# Side-chain changes in a minibinder against a pyrophosphokinase

The target is 2-amino-4-hydroxy-6-hydroxymethyldihydropteridine pyrophosphokinase from Hoylesella saccharolytica.

Target sequence: MVTTFKHFVLLGIGSNLHQELNMQKAVELLLKAIPKIVFSRWVWTEPIGIESPPFLNCLAYGQCSADLMTITNTFKTIETSLGSTKEARLKGEVAIDIDLLQWDFQKMRPADWERPYVKMLWQELKNVGNIPSGSF

Starting binder: SAEIIRRIEELTREVADLEDKLNFVANFAINLAKHIKKIEKKFEKKGASKAAEKKLKRSKRLLKKLRKKEKRLAKQLDKRIKELEKAKEELAQ

Folding the sequences together gives this model.
């Protein structure tokens, strides 16, 4: 067995514009960036507190050798390449958002972790991927 | 025969899947072990709150679970590799 040091990442991925097409494109680009990344099933949610089309969402987890700055810039590049620009967001259009929910053992975006669909999908991913729950 | 070839293809996929799972768990355990050492050094210098000690205990229990999973996956992988080797020998006869 050969191992190298790698960082754990958990992502929230969402789209309210051409949702299935943009999610598929994001999946393909994320697989190139993190080849063994694992995706949850896709779920629809209604927007909370704003007027917008419904969101299609999933979670994904993986391991990468890149540092935090590098992998975060990769996610930003994917977002902009699919059309998630500042101008689009001002119109309420989210072609794709790729949010880092956890880096190694640090949770981020605490409001997202409180959402029922995030809790549900993360539990499903842990069961399928054989990741024990714990200090995450 | 076609049956043996199909079994070799299935075993090859299972070996690859187990290798991926084992590598993921092993890398995560290495990362967690380093995290635990970092926390322990901090506690030696400054001491720890009850909350911090409880979180450290949880991390150590998780590491134990990961090491056990690692051992189970390694055993499963070894078994499937041996089955794959045997299937290849049967095809060659």

All structures, and all gains or losses in binding, are computational estimates rather than measurements.

## The face of helix 1

N23E/N27D may render the binder less potent than its parent, here the starting design. Both asparagines lie on the binder's first helix and graze the target, Asn23 at Val2 and Gln63, and Asn27 at Thr4, Lys6 and Gln63. With acids in their place, no reliable complex emerges. Added negative charge may suit this surface poorly, and the parent is kept.

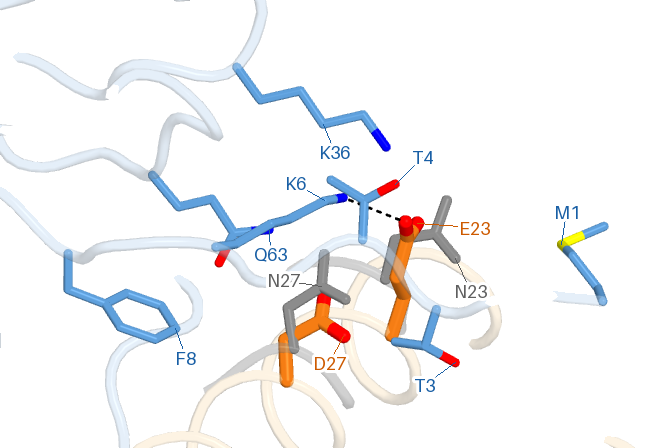
N23E and N27D near target Lys6, Phe8, Lys36 and Gln63, with old side chains gray, new ones orange and target residues blue. Dashes in these pictures mark polar contacts in a single prediction; the text counts only contacts that most of the models share.

Following F28N/K69A, predicted binding is reduced. Binder Phe28 rests against target Phe8, Phe105 and Phe136, while Lys69, on helix 2, meets target Asn130. The variant cannot be placed with confidence. A small amide is probably a poor substitute for a ring among aromatic neighbors, although shortening Lys69 may also contribute.

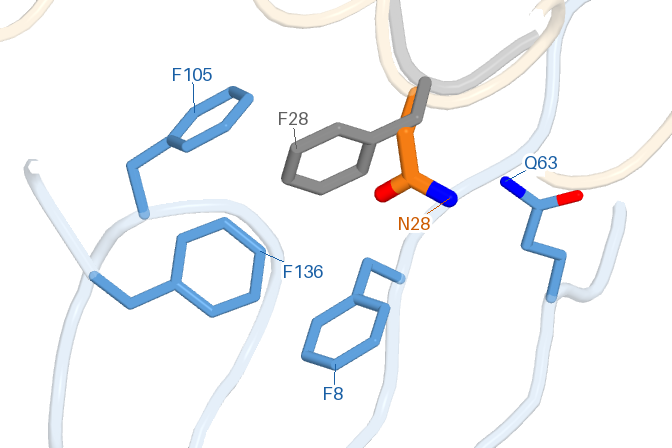
F28N overlaid on the parent's pose, with target Phe8, Phe105 and Phe136.

For F24K/I30P, the prediction is that binding deteriorates. Binder Phe24 lies against target Phe8, Tyr61, Gln63 and Ile131, with a backbone hydrogen bond to Gln63, whereas Ile30 has no lasting contact. Lysine brings charge to a largely nonpolar site, and proline tends to break helices. Either could explain why the variant's pose is uncertain.

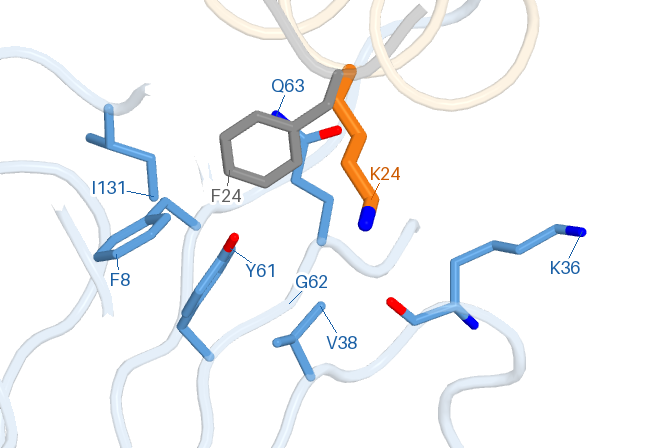
F24K superimposed on the parent's pose, near target Phe8, Tyr61, Gln63 and Ile131.

The next step models D20N/N23G, which appears to impair binding. Neutralizing binder Asp20 removes the charge behind its salt bridge with target Lys36. Glycine at 23 gives up only light contacts but may loosen the helix. No dependable pose remains to separate these effects.

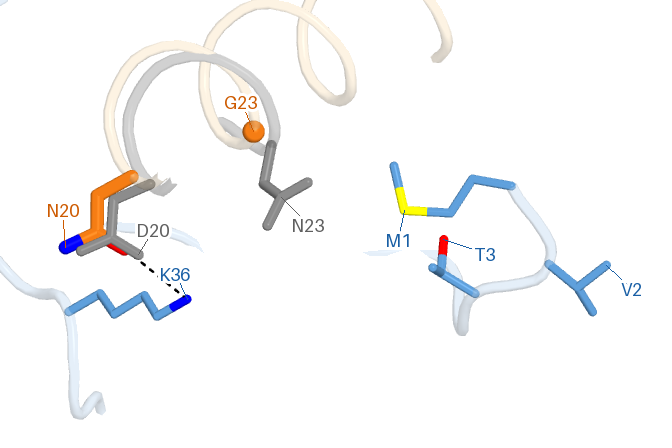
D20N and N23G beside target Met1, Val2, Thr3 and Lys36.

N31A/S59K underperforms the parent in the prediction and leaves the binding mode unresolved. Binder Asn31 sits against target Phe5 and Phe105 and hydrogen-bonds to Asp104 and the Lys6 backbone. Alanine's side chain can make neither bond. Since Ser59 on helix 2 has no stable target contact, the loss of the amide is the likelier cause. The starting design remains the parent.

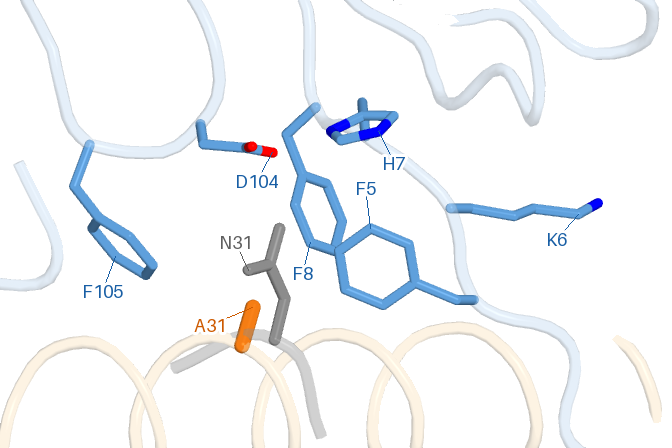
N31A with target Phe5, Lys6, Asp104 and Phe105.

## Both helices and the target's C-terminal loop

Modeling suggests that, with K21R/S59M, the binder gains affinity. Lys21 on helix 1 only brushes target Asn130, but arginine settles against it, plausibly helped by its broad guanidinium group. Binder Asn27 also comes to rest on target Lys6. Met59, like the serine before it, has no consistent contact at this stage, so the contacts do not explain its part. Both changes are carried forward.

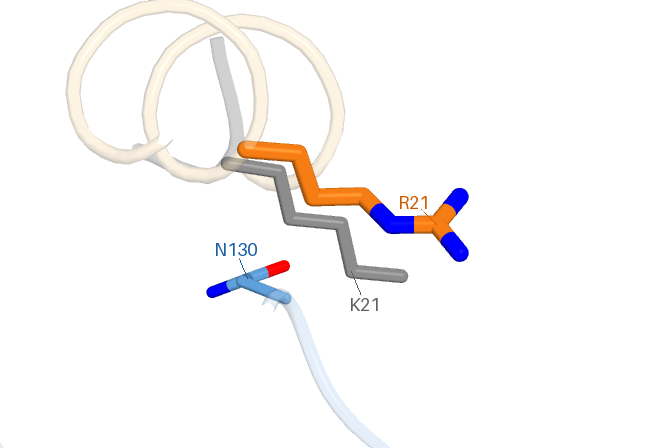
K21R next to target Asn130.

F24T/H35V may render the binder far less potent than the new parent. Binder Phe24 now reaches target Asn130 as well as its earlier partners, and His35 leans on target Phe105. Both rings give way to short, β-branched side chains, which probably cover less surface and favor the helix less. The variant has no convincing placement and is dropped.

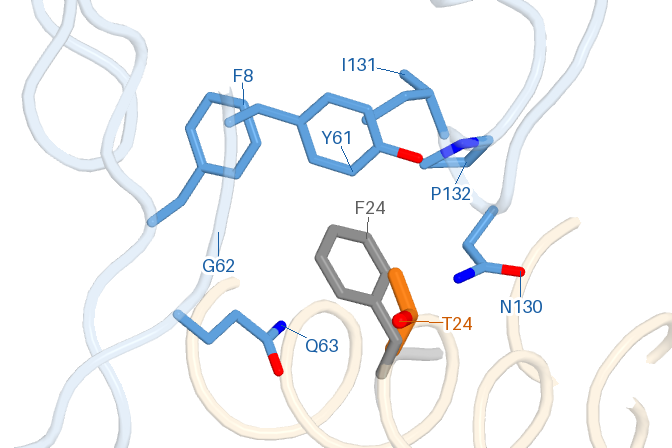
F24T laid onto the parent's pose, with target Phe8, Tyr61, Gln63 and Ile131.

After L62Y/L66V, computed binding is enhanced. On helix 2, Leu62 only skims target Pro132, Ser133 and Ser135. Tyrosine extends along the whole stretch from Pro132 to Phe136 and hydrogen-bonds to the Pro132 backbone. Val66 keeps the leucine's contact with Pro132, and binder Lys69 joins it there. A ring bearing a hydroxyl seems well suited to this loop, though it is not tested alone. This variant becomes the parent.

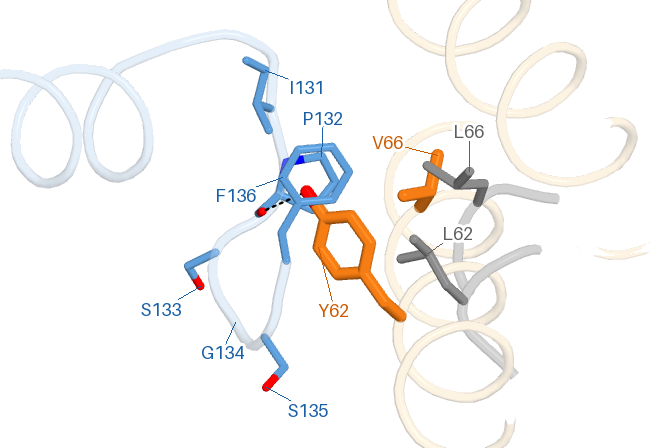
L62Y and L66V along the target loop from Ile131 to Phe136.

The prediction for F24W/R58K/V66L is that binding improves. Binder Trp24 retains target Phe8, Tyr61, Gln63 and Ile131, leaves Asn130, and adds Lys36, Gly62 and Pro132. The larger indole plausibly fills this site more completely. On helix 2, position 58 trades a faint contact with target Ser135 for one with Phe136, and the restored Leu66 only grazes Pro132.

Other binder residues adjust: Asn23 hydrogen-bonds to target Gln63, Phe28 reaches Ser133, and Lys55 meets Phe136. Tyr62 and Lys69 lose their hold on Pro132, including the tyrosine's hydrogen bond. All three changes pass into the parent.

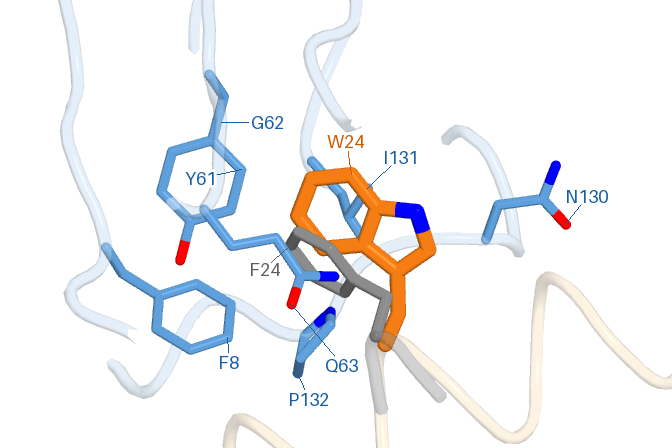
F24W among target Phe8, Tyr61, Gly62, Gln63, Ile131 and Pro132.

## Helix 1 around target Phe8 and Phe105

Modeled together, L32I/H35N appear to impair binding severely. Binder Leu32 contacts target Phe105 and Phe136, and His35 also lies on Phe105. Isoleucine keeps the hydrophobicity but branches nearer the backbone, while asparagine lacks the ring. The variant's position is undetermined, perhaps because both changes disturb the fit around Phe105.

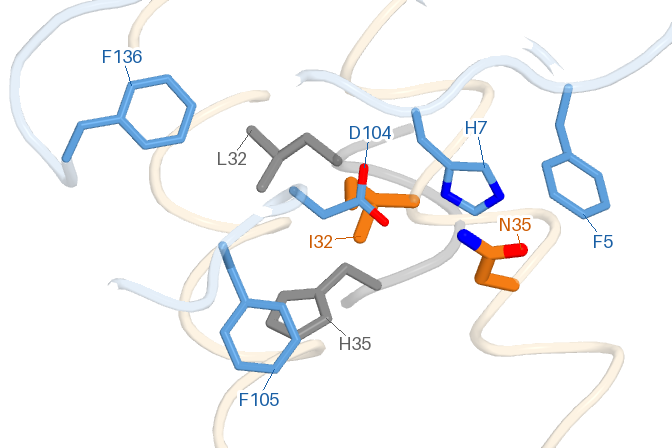
L32I and H35N beside target Phe105 and Phe136.

N31D/L66F falls far below the parent in predicted binding, with no trustworthy pose. Binder Asn31 by now touches target Phe8 too, and retains its bonds to Asp104 and the Lys6 backbone. Aspartate has a similar shape but lacks the amide's hydrogen-bond donor and would face the like charge of Asp104. Phenylalanine adds bulk where Leu66 hardly meets target Pro132, and its share of the loss is unknown.

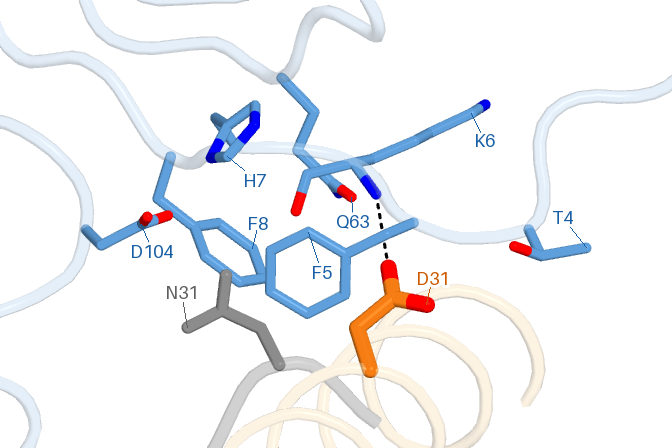
N31D near target Phe5, Lys6, Phe8 and Asp104.

With N27D/L32M, modeling suggests that the binder loses much of its affinity, and the pose shifts. Binder Asn27 rests on target Lys6 and Phe8 and hydrogen-bonds to Gln63, whereas Asp27 forms a salt bridge with Lys36. Met32 keeps target Phe105 and Phe136 and adds Phe8.

In this arrangement, binder Trp24 leaves target Phe8, gaining Val38 and a hydrogen bond to the Lys36 backbone, and binder Phe28 reaches Tyr61. The Asp20–Lys36 and Asn23–Gln63 links between binder and target are lost. The new contacts apparently do not repay those they displace, and the parent stays.

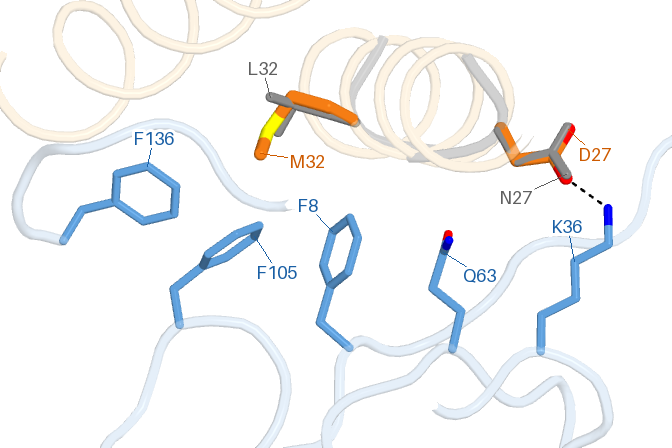
L32M and N27D with the parent laid onto the new pose, near target Phe8, Lys36, Gln63 and Phe105.

F28Y/N31D/K55F may render the binder much less potent. Binder Phe28 is flanked by target Phe8, Phe105, Pro132 and Ser133, where an added hydroxyl might be hard to accommodate. Asp31 again brings an acid toward target Asp104, and Phe55 replaces a helix 2 lysine lying on target Phe136. The model finds no clear pose, and the tyrosine cannot be judged apart from its companions.

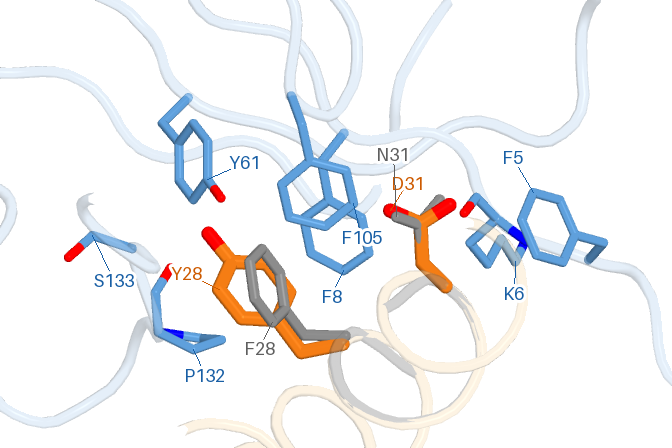
F28Y and N31D overlaid on the parent's pose, with target Phe5, Phe8, Phe105 and Pro132.

## Helix 1 from target Lys36 to Phe105

Following D20S/N27W/F28K, predicted binding is sharply reduced. Serine cannot form binder Asp20's salt bridge with target Lys36. Tryptophan puts a bulky ring where Asn27 bonds to target Gln63, and lysine puts a charge where Phe28 meets target Phe8 and Phe105. Any of these could account for the lack of a credible complex.

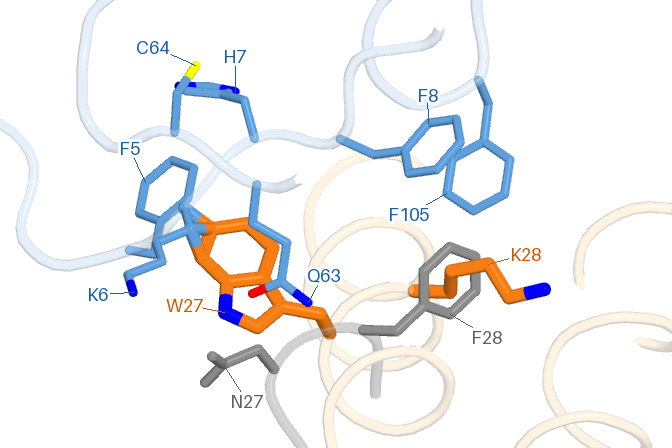
N27W and F28K near target Lys6, Phe8, Gln63 and Phe105.

For D20E/N31R/K69R, the computed result is that binding deteriorates greatly. Glu20 preserves the charge but makes only glancing contact with target Lys36, without the salt bridge. Arg31 keeps the hydrogen bond to the target's Lys6 backbone and lies against Asp104 and Phe105, but loses Phe5, Phe8 and the hydrogen bond to Asp104. Position 69 stays peripheral, moving from target Gly129 to Asn130 and Pro132. Side-chain length thus seems to matter at 20 and 31, even when the charge looks suitable.

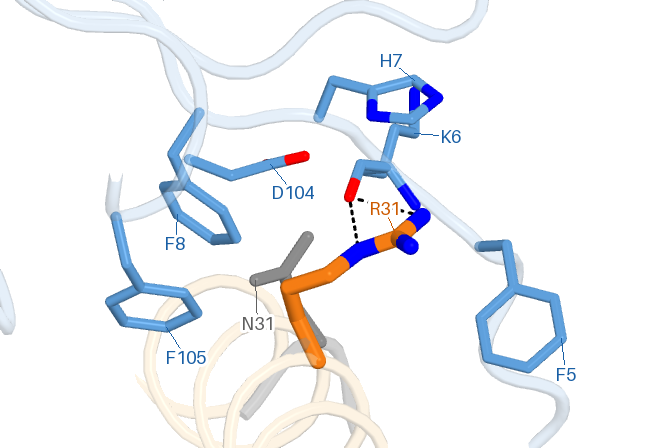
N31R with target Phe5, Lys6, Phe8, Asp104 and Phe105.

F28Q/H35Y is expected to underperform the parent by a wide margin. Both binder positions border target Phe105. Glutamine replaces the nonpolar ring at 28 with a flexible amide, and tyrosine enlarges the ring at 35. The pose is again uncertain, and neither change can be singled out.

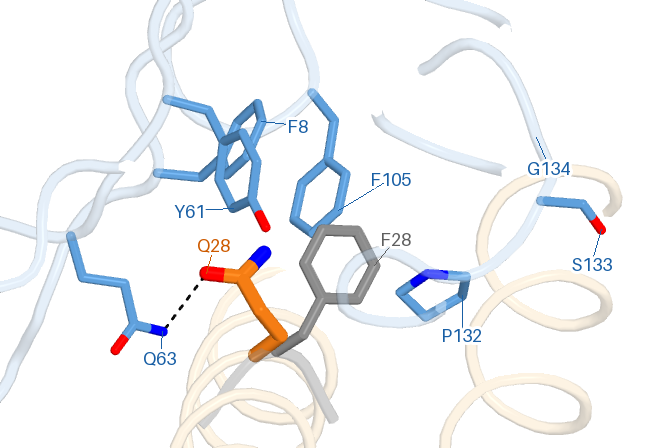
F28Q near target Phe8, Phe105, Pro132 and Ser133.

Modeling suggests that D20W/F28T costs the binder a great deal of affinity. Tryptophan cannot pair ionically with target Lys36 as Asp20 does, and threonine is probably too short to span target Phe8, Phe105 and Pro132 as Phe28 does. No well-defined complex results, and the parent is retained.

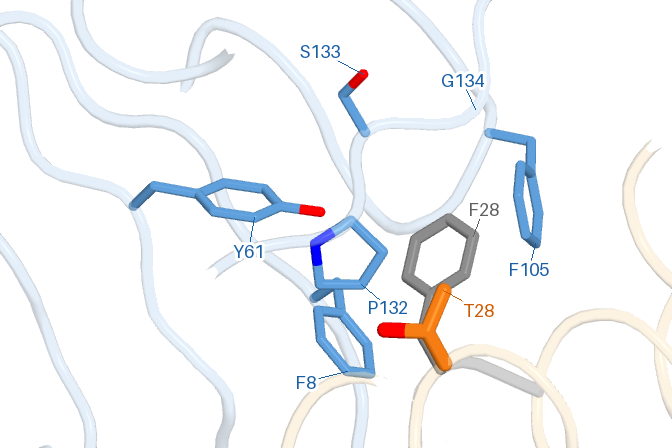
F28T superimposed on the parent's pose, with target Phe8, Phe105, Pro132 and Ser133.

## The complex and the target's preferences

The best design carries K21R/F24W/R58K/S59M/L62Y, with position 66 back to leucine. Its interface is modeled with confidence, and its predicted binding is far better than that of the starting design.

Final binder: SAEIIRRIEELTREVADLEDRLNWVANFAINLAKHIKKIEKKFEKKGASKAAEKKLKKMKRYLKKLRKKEKRLAKQLDKRIKELEKAKEELAQ

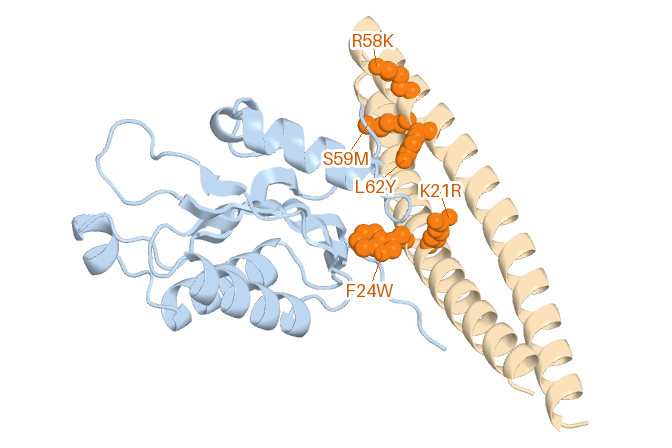
The final complex, with the target pale blue, the binder pale orange and side chains that differ from the start as orange spheres.

The predictions favor a hydrophobic core on binder helix 1. A large aromatic, here Trp24, covers target Phe8, Tyr61, Gln63 and Ile131. Phe28 bridges target Phe8 and Phe105, with Leu32 and His35 also on Phe105, and Ile30 and Lys34 on Phe5.

Around this core, they favor short polar side chains: Asp20 for target Lys36, Asn23 and Asn27 for Gln63, and Asn31 for Asp104 and the Lys6 backbone. The target's C-terminal loop offers further support. In the final model, binder Arg21 hydrogen-bonds to Asn130, Tyr62 bonds to the backbone of Ser133 and Gly134, and Lys55, Met59 and Tyr62 lie against Phe136.

The predictions argue against small or charged residues at 24, polar replacements for Phe28, acids at 27 or 31, and proline or glycine within helix 1. Every variant that replaces Asp20, Asn31, Leu32 or His35 also fares worse. Because each step combines changes, these preferences are inferences, best supported where several different replacements point the same way.